Changing a minibinder for a Pithovirus lipocalin

The target is a lipocalin/cytosolic fatty-acid binding domain-containing protein from Pithoviruses.

Target sequence: MSSVFLPSDYQGSWFEIGKYPVFYESFGPTCAYSVADYRYNRGEGGYINVLNTCYNQSGEAVNSILGIARPKNDLGQFKLHFFPESFAPYPTNPGDSSYNVLWTDYDNFSFVSDDDKRSFYVLSRKKDLSAQDYAFIRQKTVELGFNPSRLQYNFPPPPENPGVIGVR

Starting 80-residue minibinder: MSIIEKIIDAAKRALSALGLREISRIIFDASPDAEIAMQINRLSDGRYAVKVSVPEDDKPTSLEFYIEKLGDNEVSVEEL

The predicted pose of the binder on its target:
């Protein structure tokens, strides 16, 4: 990020609203949506405990994974570890995953990518978003240098013009 | 209390909780200063398979167990 990242304000729960499709997710468990729970620990130079929970179409949690994000700097760039060698029947990024907060307002949205900008995630404090919220997500996605047409949403966006069905 | 004992105690407290996320959060909260790795999967038979790796001086210690809900306030834990 262009400004100092505040890990204590980033704590709590985030719904994954959408992401770029990734190849290796086609071989692992598929989530209807995910929730990330973050806790900031100030000891040992500071780190974030990460709990990611996978939900199915019925709204039931079917998998969760606990990992650690260690800051690389104070600009919201982290090294993320989920799958230690003892757990890894199908590791996605063992020990080398990057987690870069591109932009957040802490209270509503967070936009996340990796060092190579191959992934892109949109996180929200709320699950039920308005058409205005989705318009903001698309605009912010473009501002951050990403293509909003590639976003795969976990929840259907409401129509932008509810009085005009099938147009726009 | 050791990190492993905290995790087992958290799993026992999770026996009264419902849902995978609540079980995960209880274990998560029981080890605030530890660098643990954990994965929980809900199985088709309704059990929860839990895998935990806890840092040790030489090697991480791994623990695998099942949690099964028997009633509103009753569960069982089976170690592998």
């Amino acid at each position: 990020m262009s400004s100092v990242f505040l890990p204590s304000d980033y704590q709590g729960s985030w719904f994954e609203i959408g992401k770029y499709p990734v190849f290796y997710e086609s071989f692992g468990p598929t989530c209807a949506y995910s929730v990330a729970d973050y806790r900031y620990n100030r000891g040992e130079g500071g780190y974030i405990n990460v709990l990611n929970t996978c939900y199915n179409q019925s709204g039931e949690a079917v998998n969760s994974i606990l990992g650690i994000a260690r800051p690389k700097n104070d600009l919201g760039q982290f090294k993320l570890h989920f799958f230690p060698e003892s757990f890894a029947p199908y590791p996605t990024n063992p020990g080398d995953s990057s987690y870069n907060v591109l932009w957040t307002d802490y209270d509503n949205f967070s936009f996340v990518s990796d060092d190579d900008k191959r992934s892109f995630y949109v996180l929200s404090r709320k699950k039920d978003l308005s058409a205005q919220d989705y318009a903001f997500i698309r605009q912010k996605t473009v501002e951050l240098g990403f293509n909003p047409s590639r976003l795969q949403y976990n929840f259907p966006p409401p129509p932008e013009n509810p009085g005009v069905i099938g147009v726009r | 209390m050791s990190i492993i004992e905290k995790i087992i105690d958290a799993a026992k407290r999770a026996l009264s909780a419902l849902g995978l996320r609540e079980i995960s959060r209880i274990i998560f909260d029981a080890s605030p200063d530890a660098e643990i790795a954990m994965q929980i999967n809900r199985l088709s038979d309704g059990r929860y398979a839990v895998k935990v790796s806890v840092p040790e001086d030489d090697k991480p210690t791994s623990l695998e167990f099942y949690i099964e809900k028997l009633g509103d306030n009753e569960v069982s834990v089976e170690e592998l």

All structures and binding effects here are predictions rather than measurements, and they may be mistaken.

1. What does R21E do to predicted affinity? It lowers it sharply. Arg21, on the binder's second helix, forms a salt bridge with the target's Asp37 and a hydrogen bond with its Ser13. With glutamate there, no reliable complex emerges, probably because an acid now faces an acid.

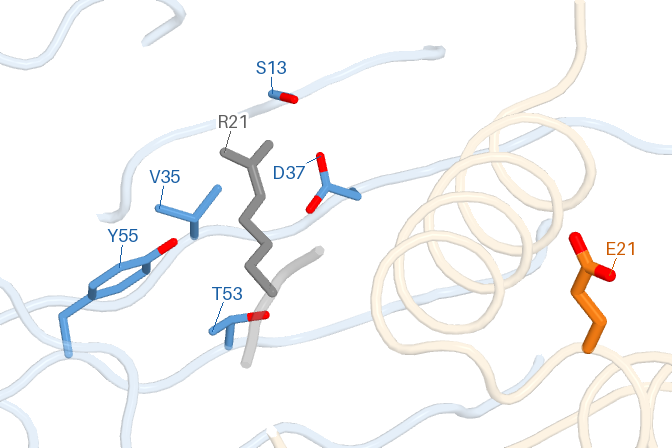
R21E near target Ser13 and Asp37, with the old side chain gray, the new one orange and target residues blue. The close-ups each come from a single predicted structure, whose polar contacts are dashed; a bond that most other predictions lack is treated as absent in the text.

2. Compared with the best design so far, does the F28E version bind better? No, predicted binding declines steeply, and the binder's placement becomes uncertain. Phe28, on the same helix, rests against the target's Arg39, Asn49 and Leu66. Glutamate might have paired with Arg39, but it likely covers Leu66 poorly and brings negative charge toward the target's Asp37.

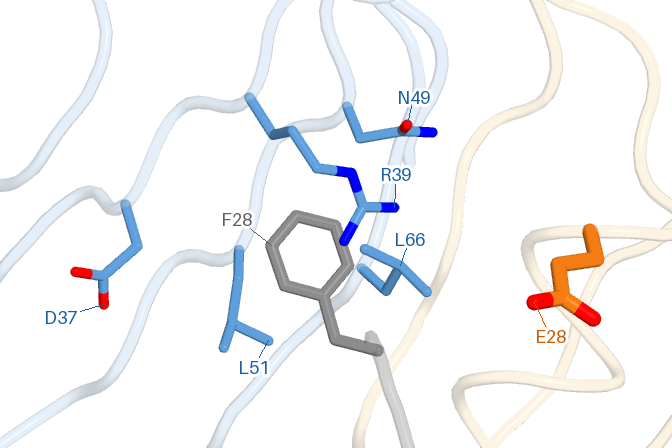
F28E with target Asp37, Arg39, Asn49 and Leu66.

3. Would E35Y disrupt binding? Yes, modelled binding is weaker. The binder's loop residue Glu35 lies against the target's Ile68 and forms a salt bridge with its Arg70. Tyrosine cannot supply that charge, which may be why the variant has no dependable fit.

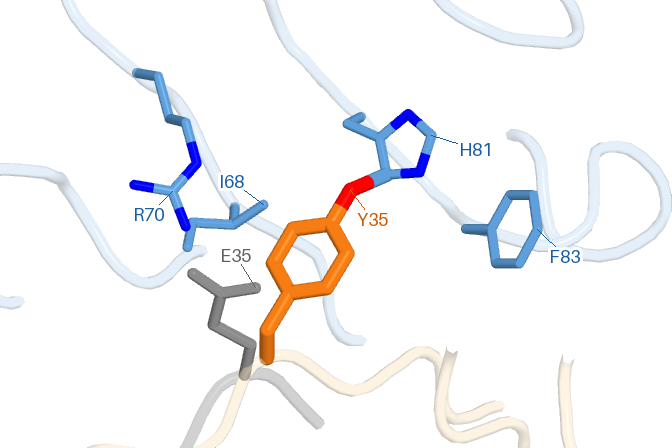
E35Y beside target Ile68 and Arg70.

4. How does predicted affinity respond to L20Q, S53L and S62N together? It falls a long way, with no clear binding arrangement. In the binder, helical Leu20 contacts target residues Ala61, Val62 and Asn63, Ser53 on the second strand meets target Phe87, and Ser62 on the third grazes target Ser86. Making Leu20 polar could spoil its packing, but any of the changes may be responsible.

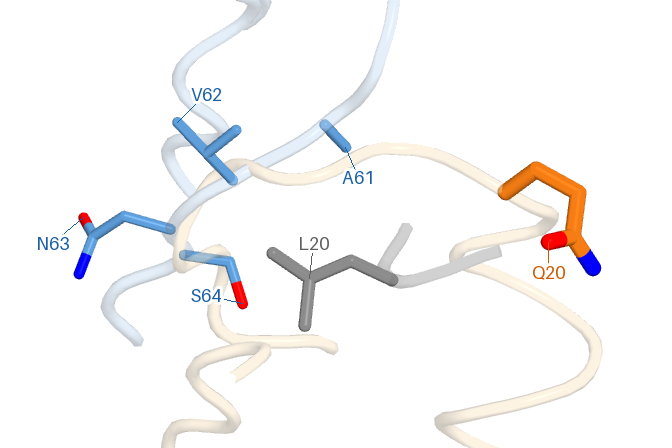
L20Q with target Ala61, Val62, Asn63 and Ser64.

5. If D29Q were adopted, would it be worth keeping? No, predicted binding declines greatly. Asp29, on the binder's second helix, makes a salt bridge with the target's Arg39. Glutamine is polar but neutral, and the complex becomes uncertain with it, suggesting that the charge matters.

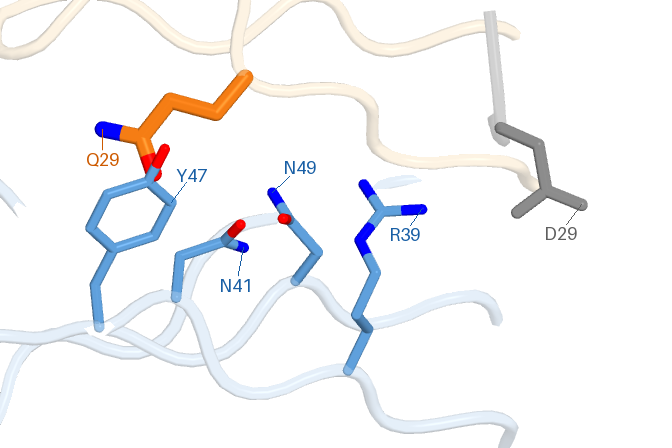
D29Q near target Arg39, Asn41 and Tyr47.

6. Do Q39Y, V52I and S62T together make a stronger binder, a weaker one, or no difference? A weaker one, by prediction. These binder strand positions have only glancing contacts: Gln39 with target residues including Ile65, Phe87 and Tyr90, Val52 with Phe87, and Ser62 with Ser86. Each replacement is larger, so crowding is possible, but the variant has no trustworthy placement and the old contacts do not explain the loss.

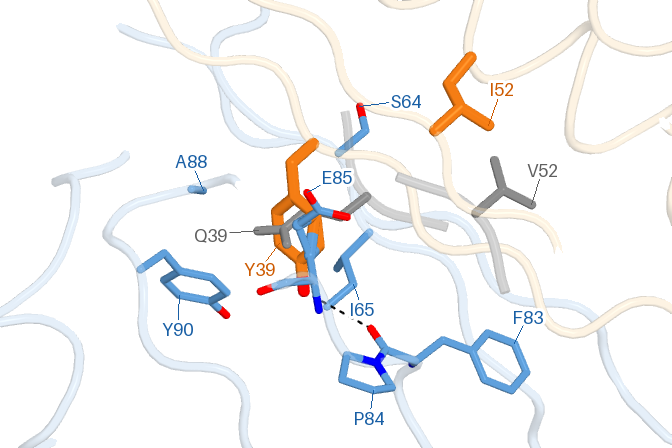
Q39Y and V52I with target Ser64, Ile65, Phe83 and Tyr90.

7. What does F28R do to predicted affinity? It raises it, and this becomes the best design so far. The binder's Arg28 keeps the contact phenylalanine had with target Leu66 and adds a hydrogen bond to the backbone of target Asp37, despite lying near the like-charged Arg39. Binder Ala37 also shifts from target Pro84 to Phe83. Arginine may succeed where glutamate failed because its long stem still packs while its positive tip suits the surroundings of Asp37.

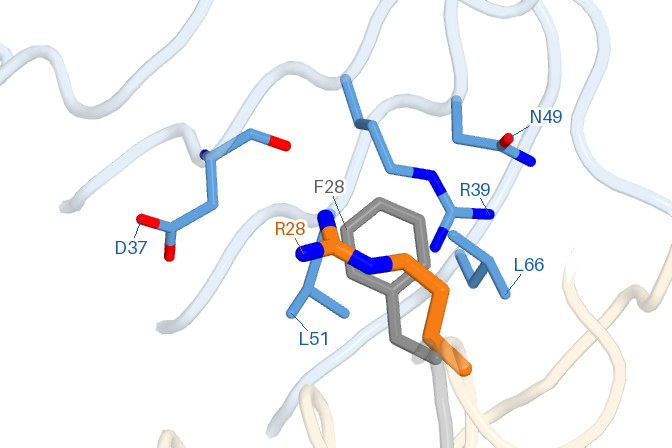
F28R with target Asp37, Arg39, Asn49 and Leu66.

8. Against the best design so far, now carrying Arg28, does S24F improve binding? No, predicted binding is far poorer, and no convincing complex forms. Ser24, on the binder's second helix, sits against the target's Leu51 and hydrogen-bonds to its Ser64. Phenylalanine lacks the hydroxyl and is probably too large for the space.

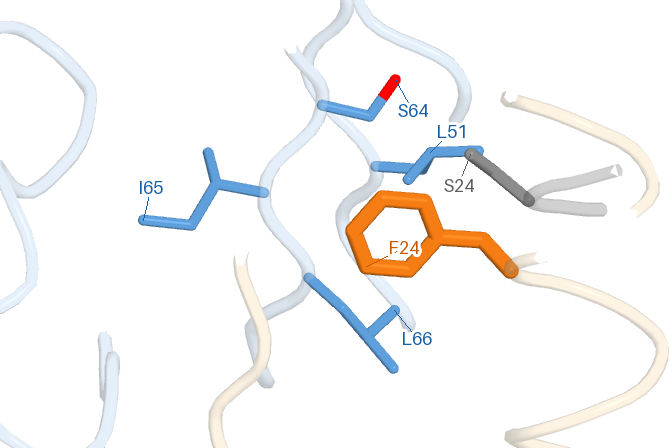
S24F beside target Leu51, Ser64 and Leu66.

9. Would A37I, M38A and K51Q disrupt binding? No, they enhance predicted binding, and all are carried forward. On the binder's first strand, Ala37 touched target Phe83, whereas Ile37 reaches His81, Phe82, Pro84 and Phe87. Binder Ala38 keeps methionine's packing and backbone hydrogen bond with target Leu66, and Gln51, on the second strand, meets target Phe87 as lysine did. Binder Ser62 gains a hydrogen bond to target Ser86, while Arg28 loses its bond to the target's Asp37. Fuller coverage of the aromatic patch is a plausible cause, though no change is tested alone.

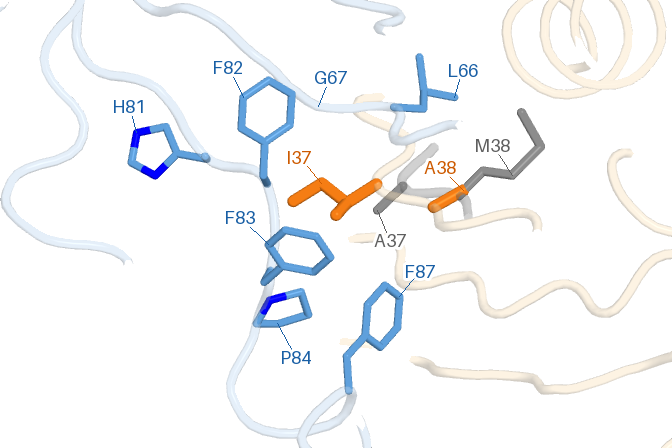
A37I and M38A with target Leu66, His81, Phe82, Pro84 and Phe87.

10. How does predicted affinity respond to P32F? It drops heavily. Pro32, in a binder loop, makes backbone hydrogen bonds with the target's Arg39 and Asn41. Proline's rigid ring may hold that backbone in position, a job phenylalanine cannot do, and the variant finds no settled fit.

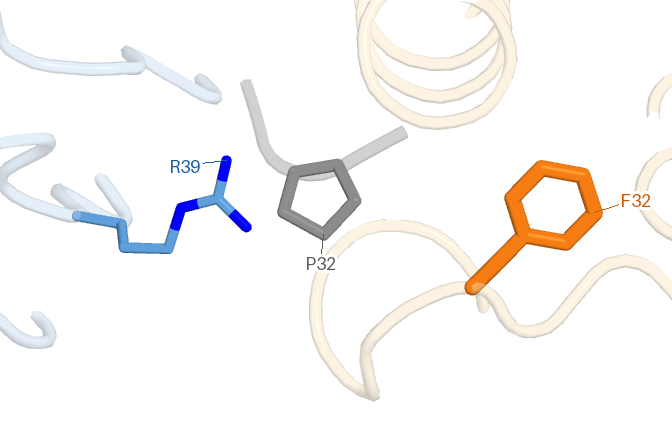
P32F beside target Arg39.

11. If D58G were adopted, would it be worth keeping? Yes, predicted binding improves, and it joins the best design so far. Neither aspartate nor glycine at this binder loop position touches the target consistently, so contacts do not explain the gain. Glycine may ease a turn, or removing the charge may help indirectly.

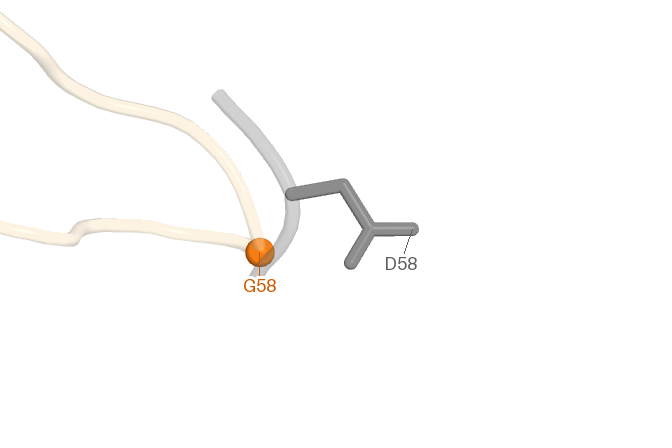
D58G, with no target residue close enough to be drawn.

12. Do S24F, S53K and S62N together make a stronger binder, a weaker one, or no difference? A much weaker one is predicted, with no reliable placement. Binder Ser24 gives up the hydroxyl that bonds to target Ser64, and a long, charged lysine replaces Ser53 beside target Phe87. Binder Ser62 has no lasting contact by now. S24F was damaging alone and could account for the loss, leaving the other changes unjudged.

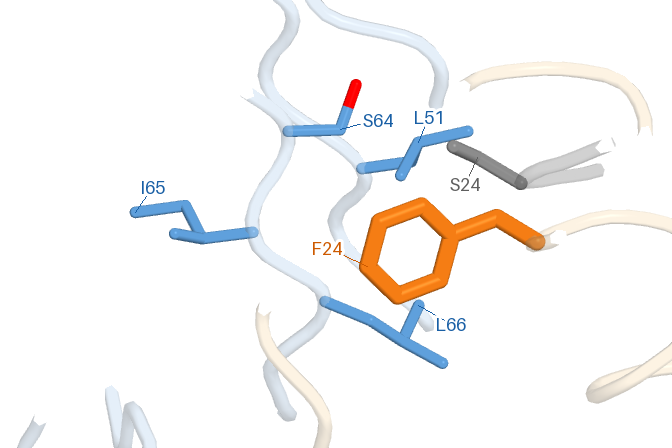
S24F with target Leu51, Ser64, Ile65 and Leu66.

13. What do L20P, S24Q and L43M do to predicted affinity? They lower it greatly and leave the complex in doubt. Proline may distort the binder's helix where Leu20 meets target residues Ala61 to Asn63. Glutamine, though polar, may overfill Ser24's space by target Leu51 and Ser64. Leu43, on the binder's first strand, has no regular target contact. The effects cannot be separated.

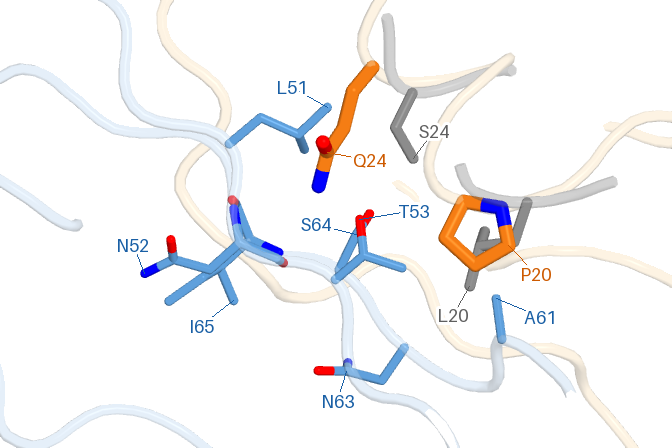
L20P and S24Q with target Leu51, Ala61, Asn63 and Ser64.

14. Compared with the best design so far, does the version with L20V, E35Y and R42L bind better? No, predicted binding declines sharply. Binder Val20 keeps leucine's contacts and adds target Ser64. Tyr35 lies against target Tyr47, Ile68 and Arg70, but the salt bridge to Arg70 is gone. On the binder's first strand, Leu42 retains arginine's packing and backbone bond to target Val62 while losing the salt bridge to Glu60. Elsewhere, binder Gln39 and Gln51 leave target Phe87, Pro55 reaches it, and Ile37 meets target His81. Packing seems a poor substitute for the charge pairs, consistent with E35Y alone, although the blame may be shared.

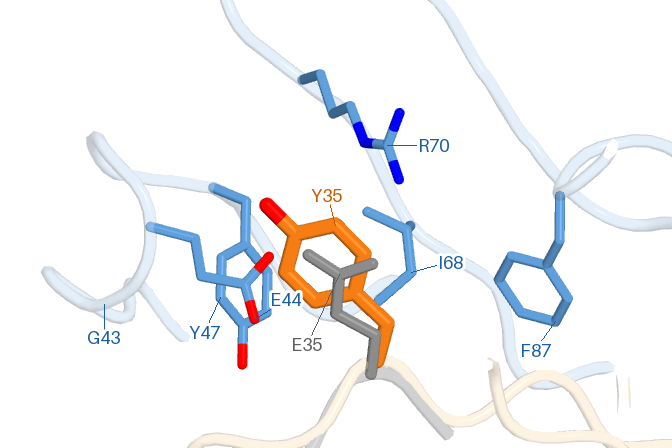
E35Y with target Tyr47, Ile68 and Arg70.

15. Would S24F alone disrupt binding in the best design so far? Yes, severely, according to the prediction, and the fit is again uncertain. The changes adopted since trial 8 apparently make no room for a ring where binder Ser24 meets target Leu51 and Ser64.

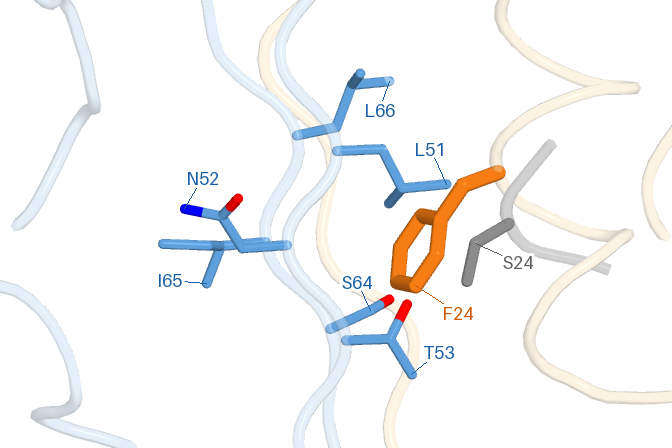
S24F near target Leu51, Thr53, Ser64 and Leu66.

16. How does predicted affinity respond to P32F now that the binder carries Gly58? It falls steeply, with no credible complex. Here the backbone of binder Pro32 bonds to target Asn41, and the repeated loss supports the idea that proline shapes this loop.

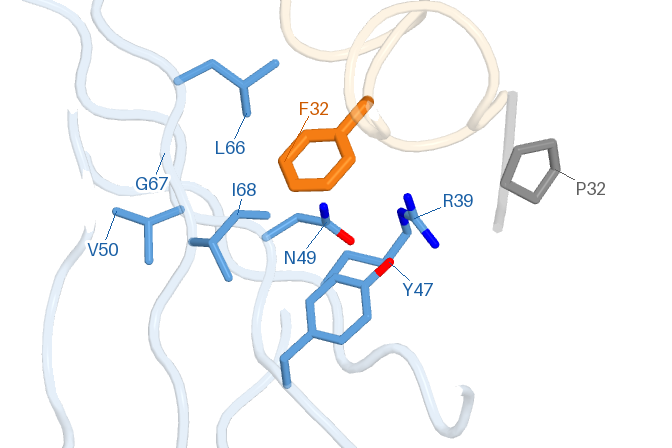
P32F with target Arg39, Tyr47, Asn49 and Leu66.

The best design overall comes from trial 11 and carries F28R, A37I, M38A, K51Q and D58G. It is predicted to bind far better than the start, with a confidently modelled interface.

Final sequence: MSIIEKIIDAAKRALSALGLREISRIIRDASPDAEIIAQINRLSDGRYAVQVSVPEDGKPTSLEFYIEKLGDNEVSVEEL

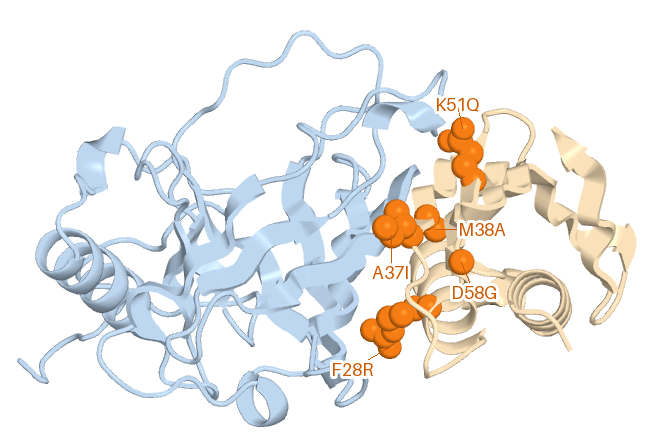
The final complex, with the target pale blue, the binder pale orange and side chains that differ from the start as orange spheres.

What does this target want from a binder? The predictions favor matched charges: binder Arg21 and Arg25 against target Asp37, Asp29 against Arg39, Glu35 against Arg70, and Arg42 against Glu60. Single changes support this at positions 21, 29 and 35, while the other pairs rest mainly on modelled contacts.

Along the binder's helix, they favor leucine at 20 against target Ala61 to Asn63, a small serine at 24 by Leu51 and Ser64, and arginine at 28 over Leu66, with proline at 32 in the following loop. Binder residues 38, 40 and 42 pair their backbone with target Leu66, Ser64 and Val62, and alanine suffices at 38. The favored combination also places hydrophobic Ile37 against target Phe82 and Phe87, with Gln39, Gln51 and Ser53 around Phe87. Glycine is preferred at binder position 58, away from the interface.

The predictions argue against glutamate at binder positions 21 or 28, neutral replacements at 29 or 35, and bulky rings at 24 or 32.